A site made of helical surfaces and a short loop poses a particular chemical problem. Helices spend most of their backbone hydrogen bonds internally, so a binder must recognize them largely through their side chains, which here mix aromatic, aliphatic, polar and charged groups. The target is MntR, a manganese-responsive transcriptional regulator from Bacillota, and the binder is a nanobody. All structures and binding effects described here are predicted by computation, and none has been measured.

Target sequence: MQMNESAENYLETILILSKRLPVVRSVDIAAEMNFKKSSISVAMKHLRENGYIKVSEAGFITLTKRGLSIAEMIYERHTFLTGWLTALGVDHETAAKDACRMEHVISPDSFAAIKHFVTKSGPEH

Starting nanobody sequence: QLQLVESGGGLVQAGGSMRLSCAASRNTLRYLVGWHRQAPGKQRELVAKILGSYTDYADSVKGRFTISRDNTKNTVYLQMNSLKVEDTAVYYCAARNGVTGRGYWGQGTQVTVSS

Folding the sequences together gives this model.
Amino acid sequence: MQMNESAENYLETILILSKRLPVVRSVDIAAEMNFKKSSISVAMKHLRENGYIKVSEAGFITLTKRGLSIAEMIYERHTFLTGWLTALGVDHETAAKDACRMEHVISPDSFAAIKHFVTKSGPEH
Amino acid sequence: QLQLVESGGGLVQAGGSMRLSCAASRNTLRYLVGWHRQAPGKQRELVAKILGSYTDYADSVKGRFTISRDNTKNTVYLQMNSLKVEDTAVYYCAARNGVTGRGYWGQGTQVTVSS
Repeated sequence: MQMNESAENYLETILILSKRLPVVRSVDIAAEMNFKKSSISVAMKHLRENGYIKVSEAGFITLTKRGLSIAEMIYERHTFLTGWLTALGVDHETAAKDACRMEHVISPDSFAAIKHFVTKSGPEH
Repeated sequence: QLQLVESGGGLVQAGGSMRLSCAASRNTLRYLVGWHRQAPGKQRELVAKILGSYTDYADSVKGRFTISRDNTKNTVYLQMNSLKVEDTAVYYCAARNGVTGRGYWGQGTQVTVSS
């Protein structure tokens, strides 16, 4: 399966929910994303089959090492880009929406370059 | 013009915890904010930084220190847990404006970790 924005959004959402909830279930994801249960079920099947998540007998969803790597990458992009745009004077709600669009399409090289430029203006390191 | 005032330093036993505060004269969302420290005879080093919700840490403090922000109080915190004698230093709050690039420093607060 080709990794896409939808799959990356699911993995990021699972990571975010895992920070707030003791366990993550399909109903929690559906509520967070405001999607229909049937859509979540299809997405979870695809993510499981491709090795990004595991689903326990009780229905608890966890990220595999591979899924976590992608979720953490997208989460870093989201938080950094939102913070950067906000620091440039963009309204926070707008910054978060634009960061959400940018985080999936920006290349690793471009993200690293922007991050280095923005954060290297401080101390010597 | 941004003013930064650190507080919360003092004496603590090794293994203990301490929280530093950096009170800013205005909202810090437009700033890359960092905590730096300088031990006697050593160069000043970055400890942690925050930009919006984005955070990053020096390897020497990962898992022990947490930087956070309370926007209602215009305050950035450094929670320091599992303190070691080598964490003894003057801790400085610093901010760099995202639009102008201008940097600001606080006066520093002493943290002393006794064995």

Residues are numbered sequentially along each chain, not by an antibody scheme. In the starting model, R30 and L32 of the nanobody's CDR1 rest on target A87 and T119, respectively. In CDR2, K49 also meets target T119, L51 covers target F80, G83 and W84, S53 lies against target T79, and Y54 spans target E76, T79, F80 and K115. CDR3 places R96 on target S121 and V99 on target L88. Each variant makes one replacement in the nanobody and is compared with the template, the best design up to that point.

## Threonine at position 96

R96T, in CDR3, is predicted to bind far worse than the starting design. The arginine lies against target S121, whereas the threonine variant cannot be placed on the target with confidence. A short, branched side chain may be unable to reach this loop. The template keeps R96.

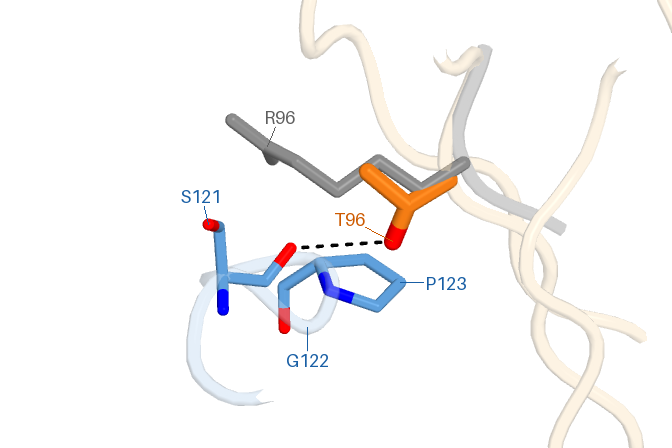
R96T beside target S121, G122 and P123, with the old side chain in gray, the new one in orange and target residues in blue. Each close-up shows one of several predicted models, with close polar atoms joined by dashes; the text follows the consensus of the predictions, so the two can differ.

## Valine at position 30

R30V, in CDR1, underperforms severely in silico and is set aside. R30 leans on target A87, and with valine there is no reliable model of the complex. The arginine's long chain plausibly covers the alanine from a distance that valine cannot span.

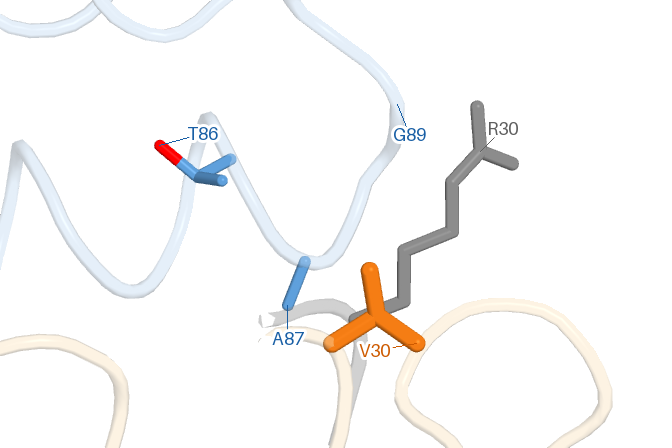
R30V with target T86, A87 and G89.

## Glutamate at position 98

G98E, in CDR3, is far inferior by the score, so glycine stays. G98 only grazes target A87 and L88, and the glutamate variant has no dependable binding arrangement. One likely cost is stripping water from a carboxylate beside nonpolar residues that offer it no compensating partner.

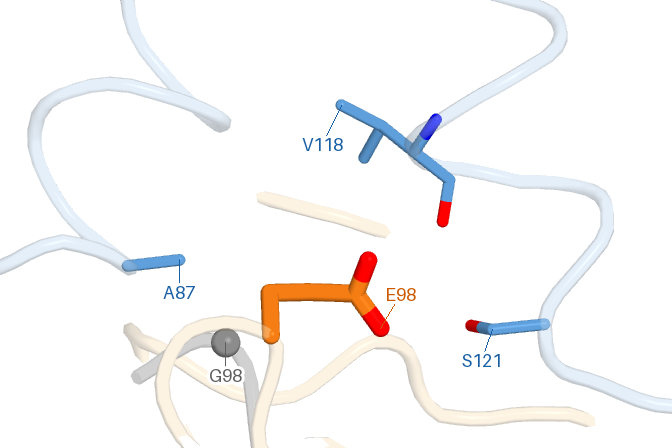
G98E laid onto the template's pose, with target A87, V118 and S121.

## Isoleucine at position 29

L29I leaves predicted binding about the same and is not adopted. This CDR1 leucine brushes target G83, T86 and A87, and isoleucine keeps light contact with the last two. So marginal a contact appears indifferent to where the side chain branches.

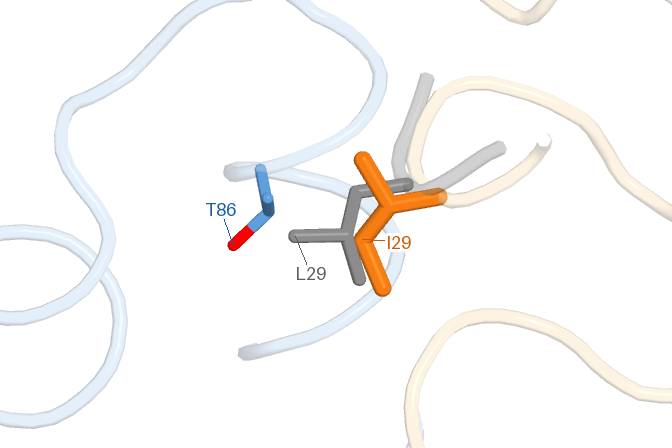
L29I next to target T86.

## Aspartate at position 53

S53D, in CDR2, outperforms the template in silico. Serine and aspartate both sit against target T79, and no new hydrogen bond or salt bridge appears, so the contacts do not explain the gain. Longer-range electrostatics or an effect on loop shape could contribute. The template now carries D53.

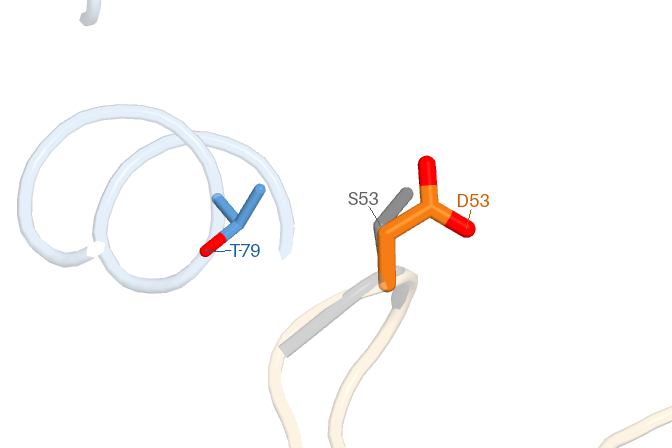
S53D next to target T79.

## Phenylalanine at position 31

Y31F, in CDR1, is level with the new template by the score. The tyrosine just reaches target A87, while phenylalanine makes no consistent contact with MntR. Neither the hydroxyl nor that faint contact seems to matter much, and Y31 remains.

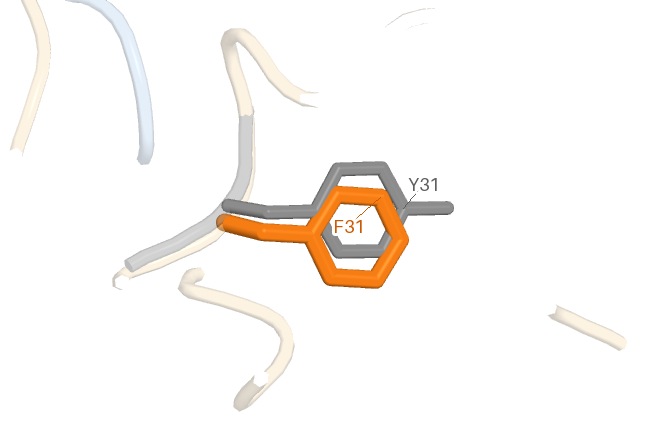
Y31F, with no target residue near enough to be drawn.

## Lysine at position 98

G98K is predicted to bind about as well as the template and is not carried forward. Where glycine skims target A87 and L88, lysine lies on A87 and V118 and hydrogen-bonds to the V118 backbone. Nanobody K49 also gains a bond to the backbone of target T119. The cost of confining a flexible, charged chain may cancel these gains. Since a long residue fits, glutamate's penalty more likely arises from negative charge than from size.

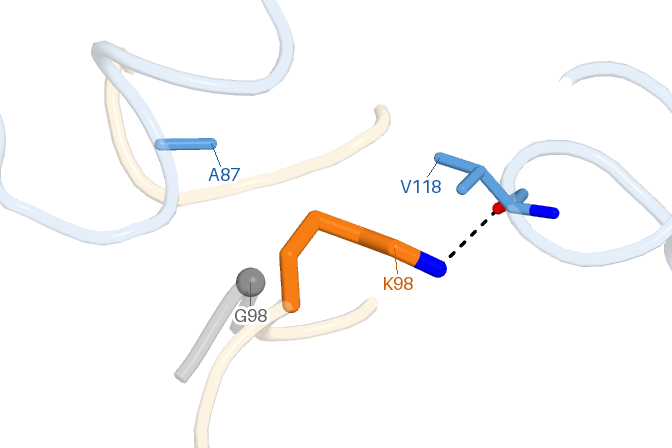
G98K with target A87 and V118.

## Phenylalanine at position 54

With Y54F, in CDR2, the nanobody is predicted to bind worse, and the template is unchanged. Both rings contact target E76, T79, F80 and K115, and nanobody K49 even gains a hydrogen bond to the target's T119 backbone. The contacts therefore leave the loss unexplained. A ring bearing a polar group may be better suited to lie beside the charged E76 and K115.

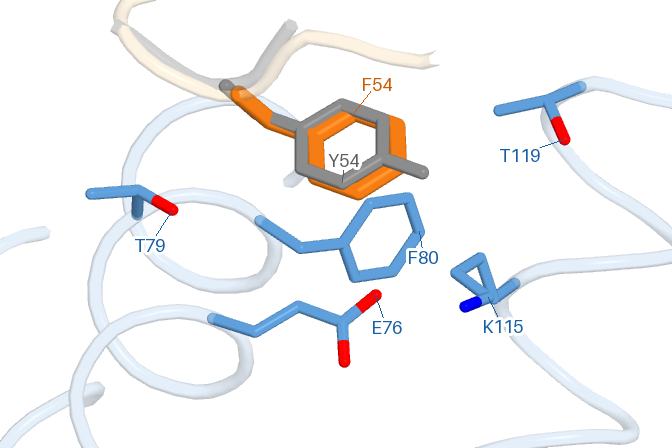
Y54F among target E76, T79, F80, K115 and T119.

## Glutamate at position 53

D53E makes no appreciable difference in silico, so aspartate stays. Close packing against target T79 gives way to a glancing contact with the longer glutamate. That this costs nothing evident suggests that the shared negative charge matters more here than the exact fit.

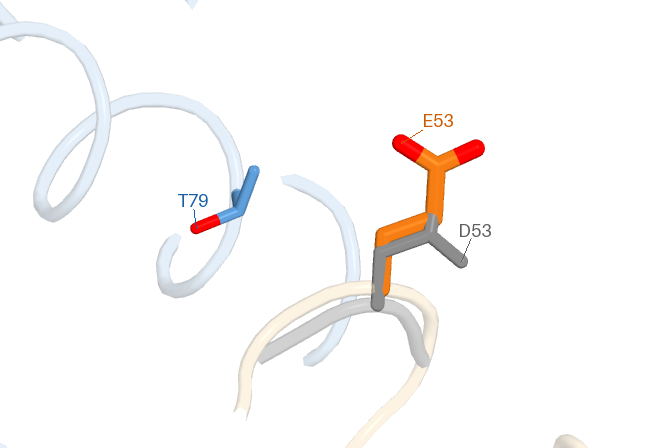
D53E beside target T79.

## Tryptophan at position 54

Y54W is superior by the score. Tryptophan keeps the tyrosine's contacts with target E76, T79, F80 and K115, extends to T119 and forms a hydrogen bond with E76. Nearby, nanobody K49 exchanges a hydrogen bond to the side chain of target T119 for one to its backbone. The indole offers both a broader surface and an NH donor, which would account for the predicted order of tryptophan, then tyrosine, then phenylalanine. W54 joins D53 in the template.

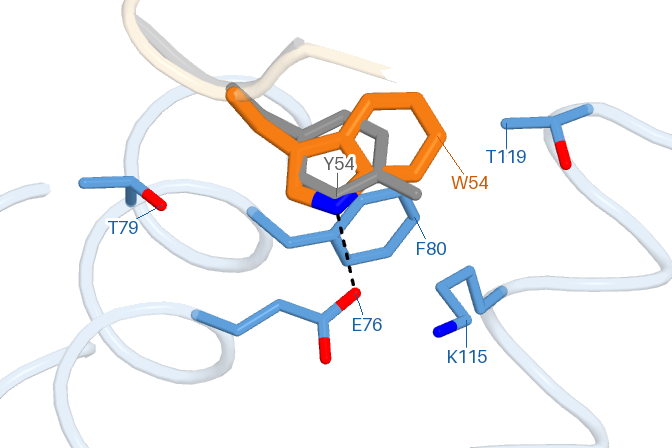
Y54W among target E76, T79, F80, K115 and T119.

## Phenylalanine at position 96

R96F underperforms the updated template in silico and is dropped. In this template, R96 donates a hydrogen bond to the backbone of target V118 and rests on P123. Phenylalanine lies along target S121, G122 and P123, but its ring has no donor. Nonpolar contact with the loop apparently does not make up for the lost bond.

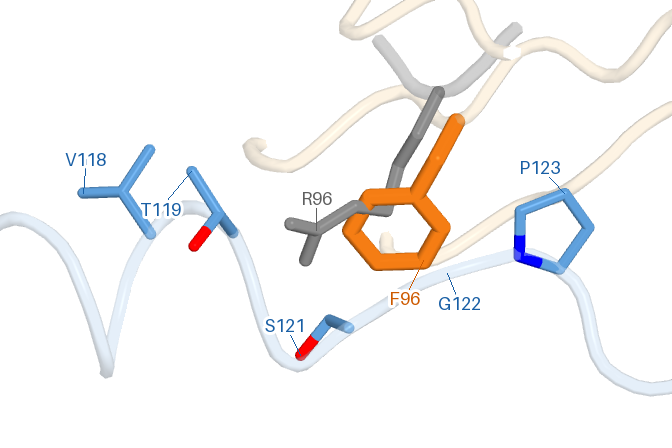
R96F with target V118, T119, S121, G122 and P123.

## Serine at position 103

For G103S, in CDR3, predicted binding is essentially unchanged. Serine settles against target P123, which glycine only brushes. A small polar side chain probably gains little from touching a proline ring, and the template retains G103.

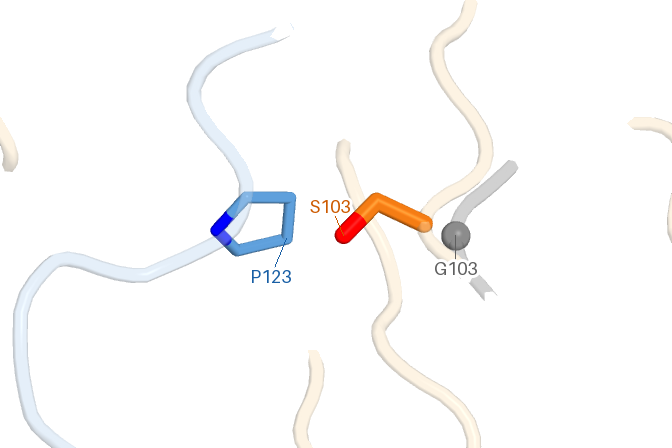
G103S beside target P123.

## Aspartate at position 51

L51D, in CDR2, is predicted to bind far worse, and leucine is kept. L51 packs against target F80, G83 and W84, where the glycine's lack of a side chain leaves room beside two aromatic rings. The aspartate variant yields no trustworthy complex. Burying a charge in this hydrophobic hollow would be costly, as would losing the leucine's packing.

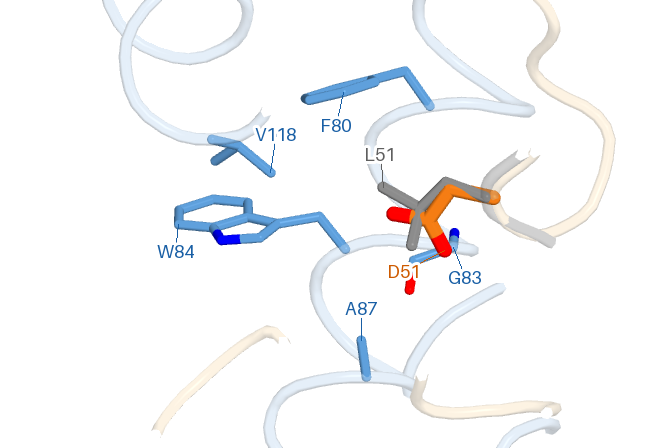
L51D superimposed on the template's pose, with target F80, G83, W84, A87 and V118.

## Tyrosine at position 51

L51Y is also greatly inferior by the score and is discarded. Leucine's seat on target F80, G83 and W84 gives way to an uncertain placement of the nanobody. An aromatic ring might seem suited to these neighbors, but tyrosine is probably too long and rigid, and it brings a polar hydroxyl. Together, the two replacements suggest that the hollow selects for both shape and nonpolar character.

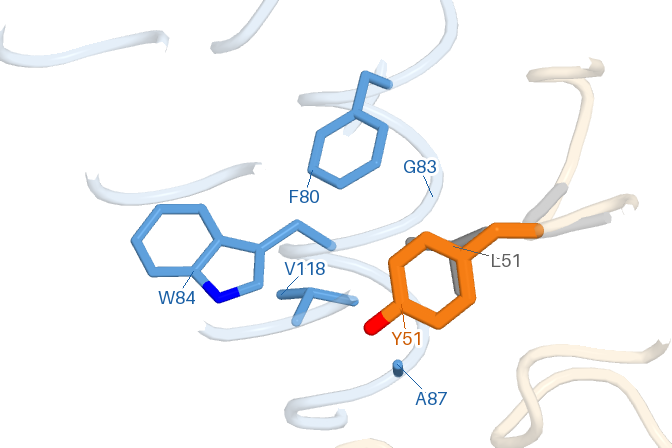
L51Y with target F80, G83, W84, A87 and V118.

## Leucine at position 104

Y104L, in CDR3, performs on a par with the template in silico. Either side chain makes only slight contact with target P123, so the aromatic ring seems to add little at this edge of the interface. Y104 is retained.

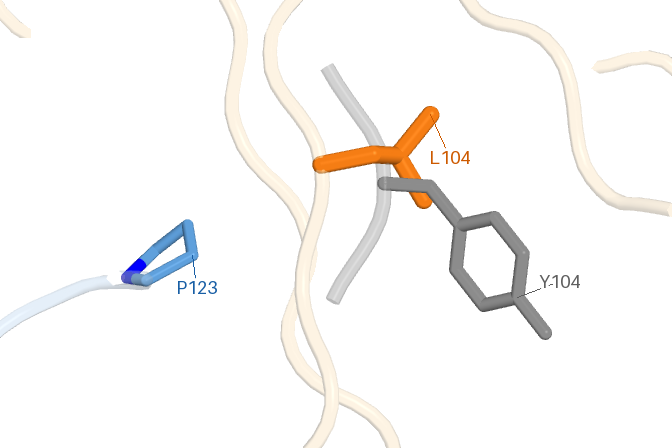
Y104L near target P123.

## Proline at position 32

L32P, in CDR1, underperforms by a wide margin in silico, and leucine stays. Proline preserves the contact with target T119 and adds V118, while nanobody K49 gains a hydrogen bond to T119. In CDR3, however, V99 leaves target L88, and R96 loses its bond to the V118 backbone and moves against target K120, bringing two positive charges together. Proline restricts the backbone and lacks an amide hydrogen, so it may distort the support for CDR3 even while its own contacts survive.

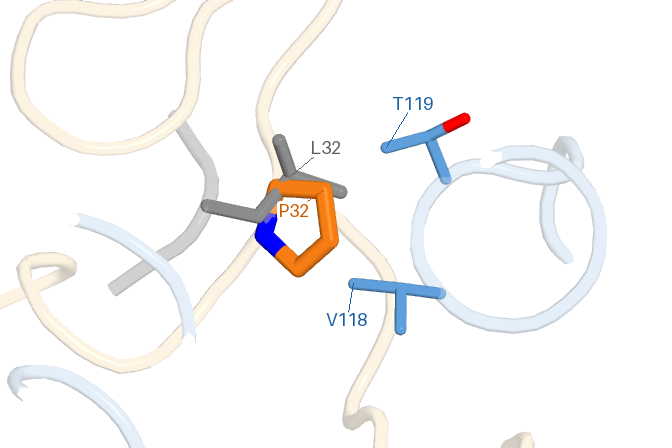
L32P with target V118 and T119.

## Leucine at position 96

R96L is inferior to the template by the score and is not kept. Like phenylalanine, leucine contacts target S121, G122 and P123 but forfeits the arginine's hydrogen bond to the V118 backbone. A new contact between nanobody L29 and target T86 does not offset the change. All three replacements at this position are consistent with a need for a long side chain ending in hydrogen-bond donors.

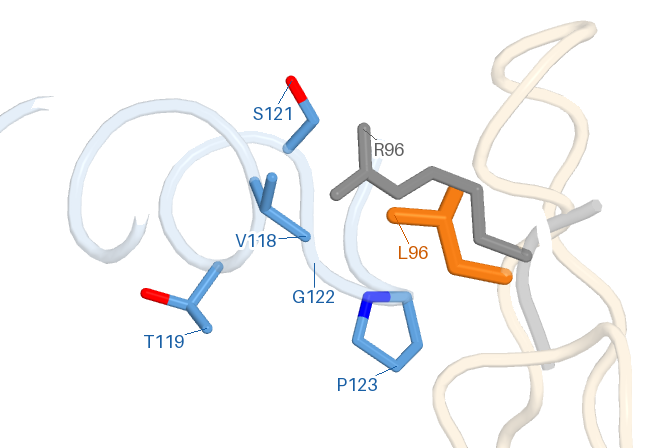
R96L with target V118, T119, S121, G122 and P123.

## Valine at position 98

G98V is predicted to bind better and enters the template. Glycine's faint contact with target A87 and L88 becomes definite packing of valine against A87. A compact, uncharged side chain can plausibly cover the alanine's methyl group without the desolvation and flexibility costs of glutamate or lysine.

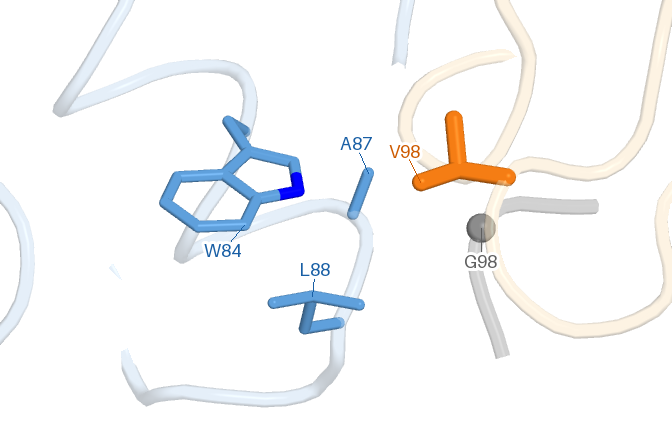
G98V with target W84, A87 and L88.

## What the site asks of a binder

The best design of the series combines S53D, Y54W and G98V. It is predicted to bind far better than the starting nanobody, and its interface is modelled with confidence.

Final nanobody sequence: QLQLVESGGGLVQAGGSMRLSCAASRNTLRYLVGWHRQAPGKQRELVAKILGDWTDYADSVKGRFTISRDNTKNTVYLQMNSLKVEDTAVYYCAARNVVTGRGYWGQGTQVTVSS

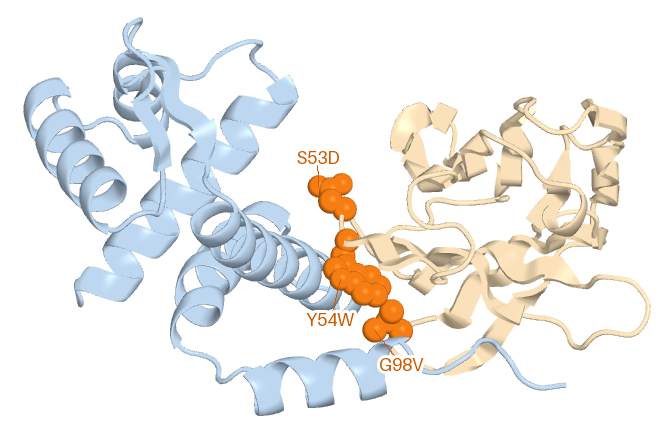
The whole final complex, with MntR in pale blue, the nanobody in pale orange and the side chains of D53, W54 and V98 as orange spheres.

The predictions favor closely fitted aliphatic residues along the target's helices: nanobody L51 over F80, G83 and W84, L32 on T119, V98 on A87 and V99 on L88. At nanobody position 54 they favor a large aromatic residue that can donate a hydrogen bond to target E76, and at position 53 an acidic residue beside target T79, although the reason for the latter is unclear. Arginine is preferred at nanobody positions 30 and 96. R96 bonds to the backbone of target S121 in the final model and of V118 in the preceding template, so its reach and donors may matter more than its exact partner. Nanobody A94 rests on target P123 in the final model, but like V99 it is untested by replacement.

Nanobody positions 29, 31, 103 and 104 tolerate the replacements tried, without computed benefit. The predictions argue against aspartate or tyrosine at 51, proline at 32, glutamate at 98, phenylalanine at 54, and shorter, uncharged substitutes for either arginine. They favor side chains matched in size and polarity to each patch of MntR over those that merely add contacts.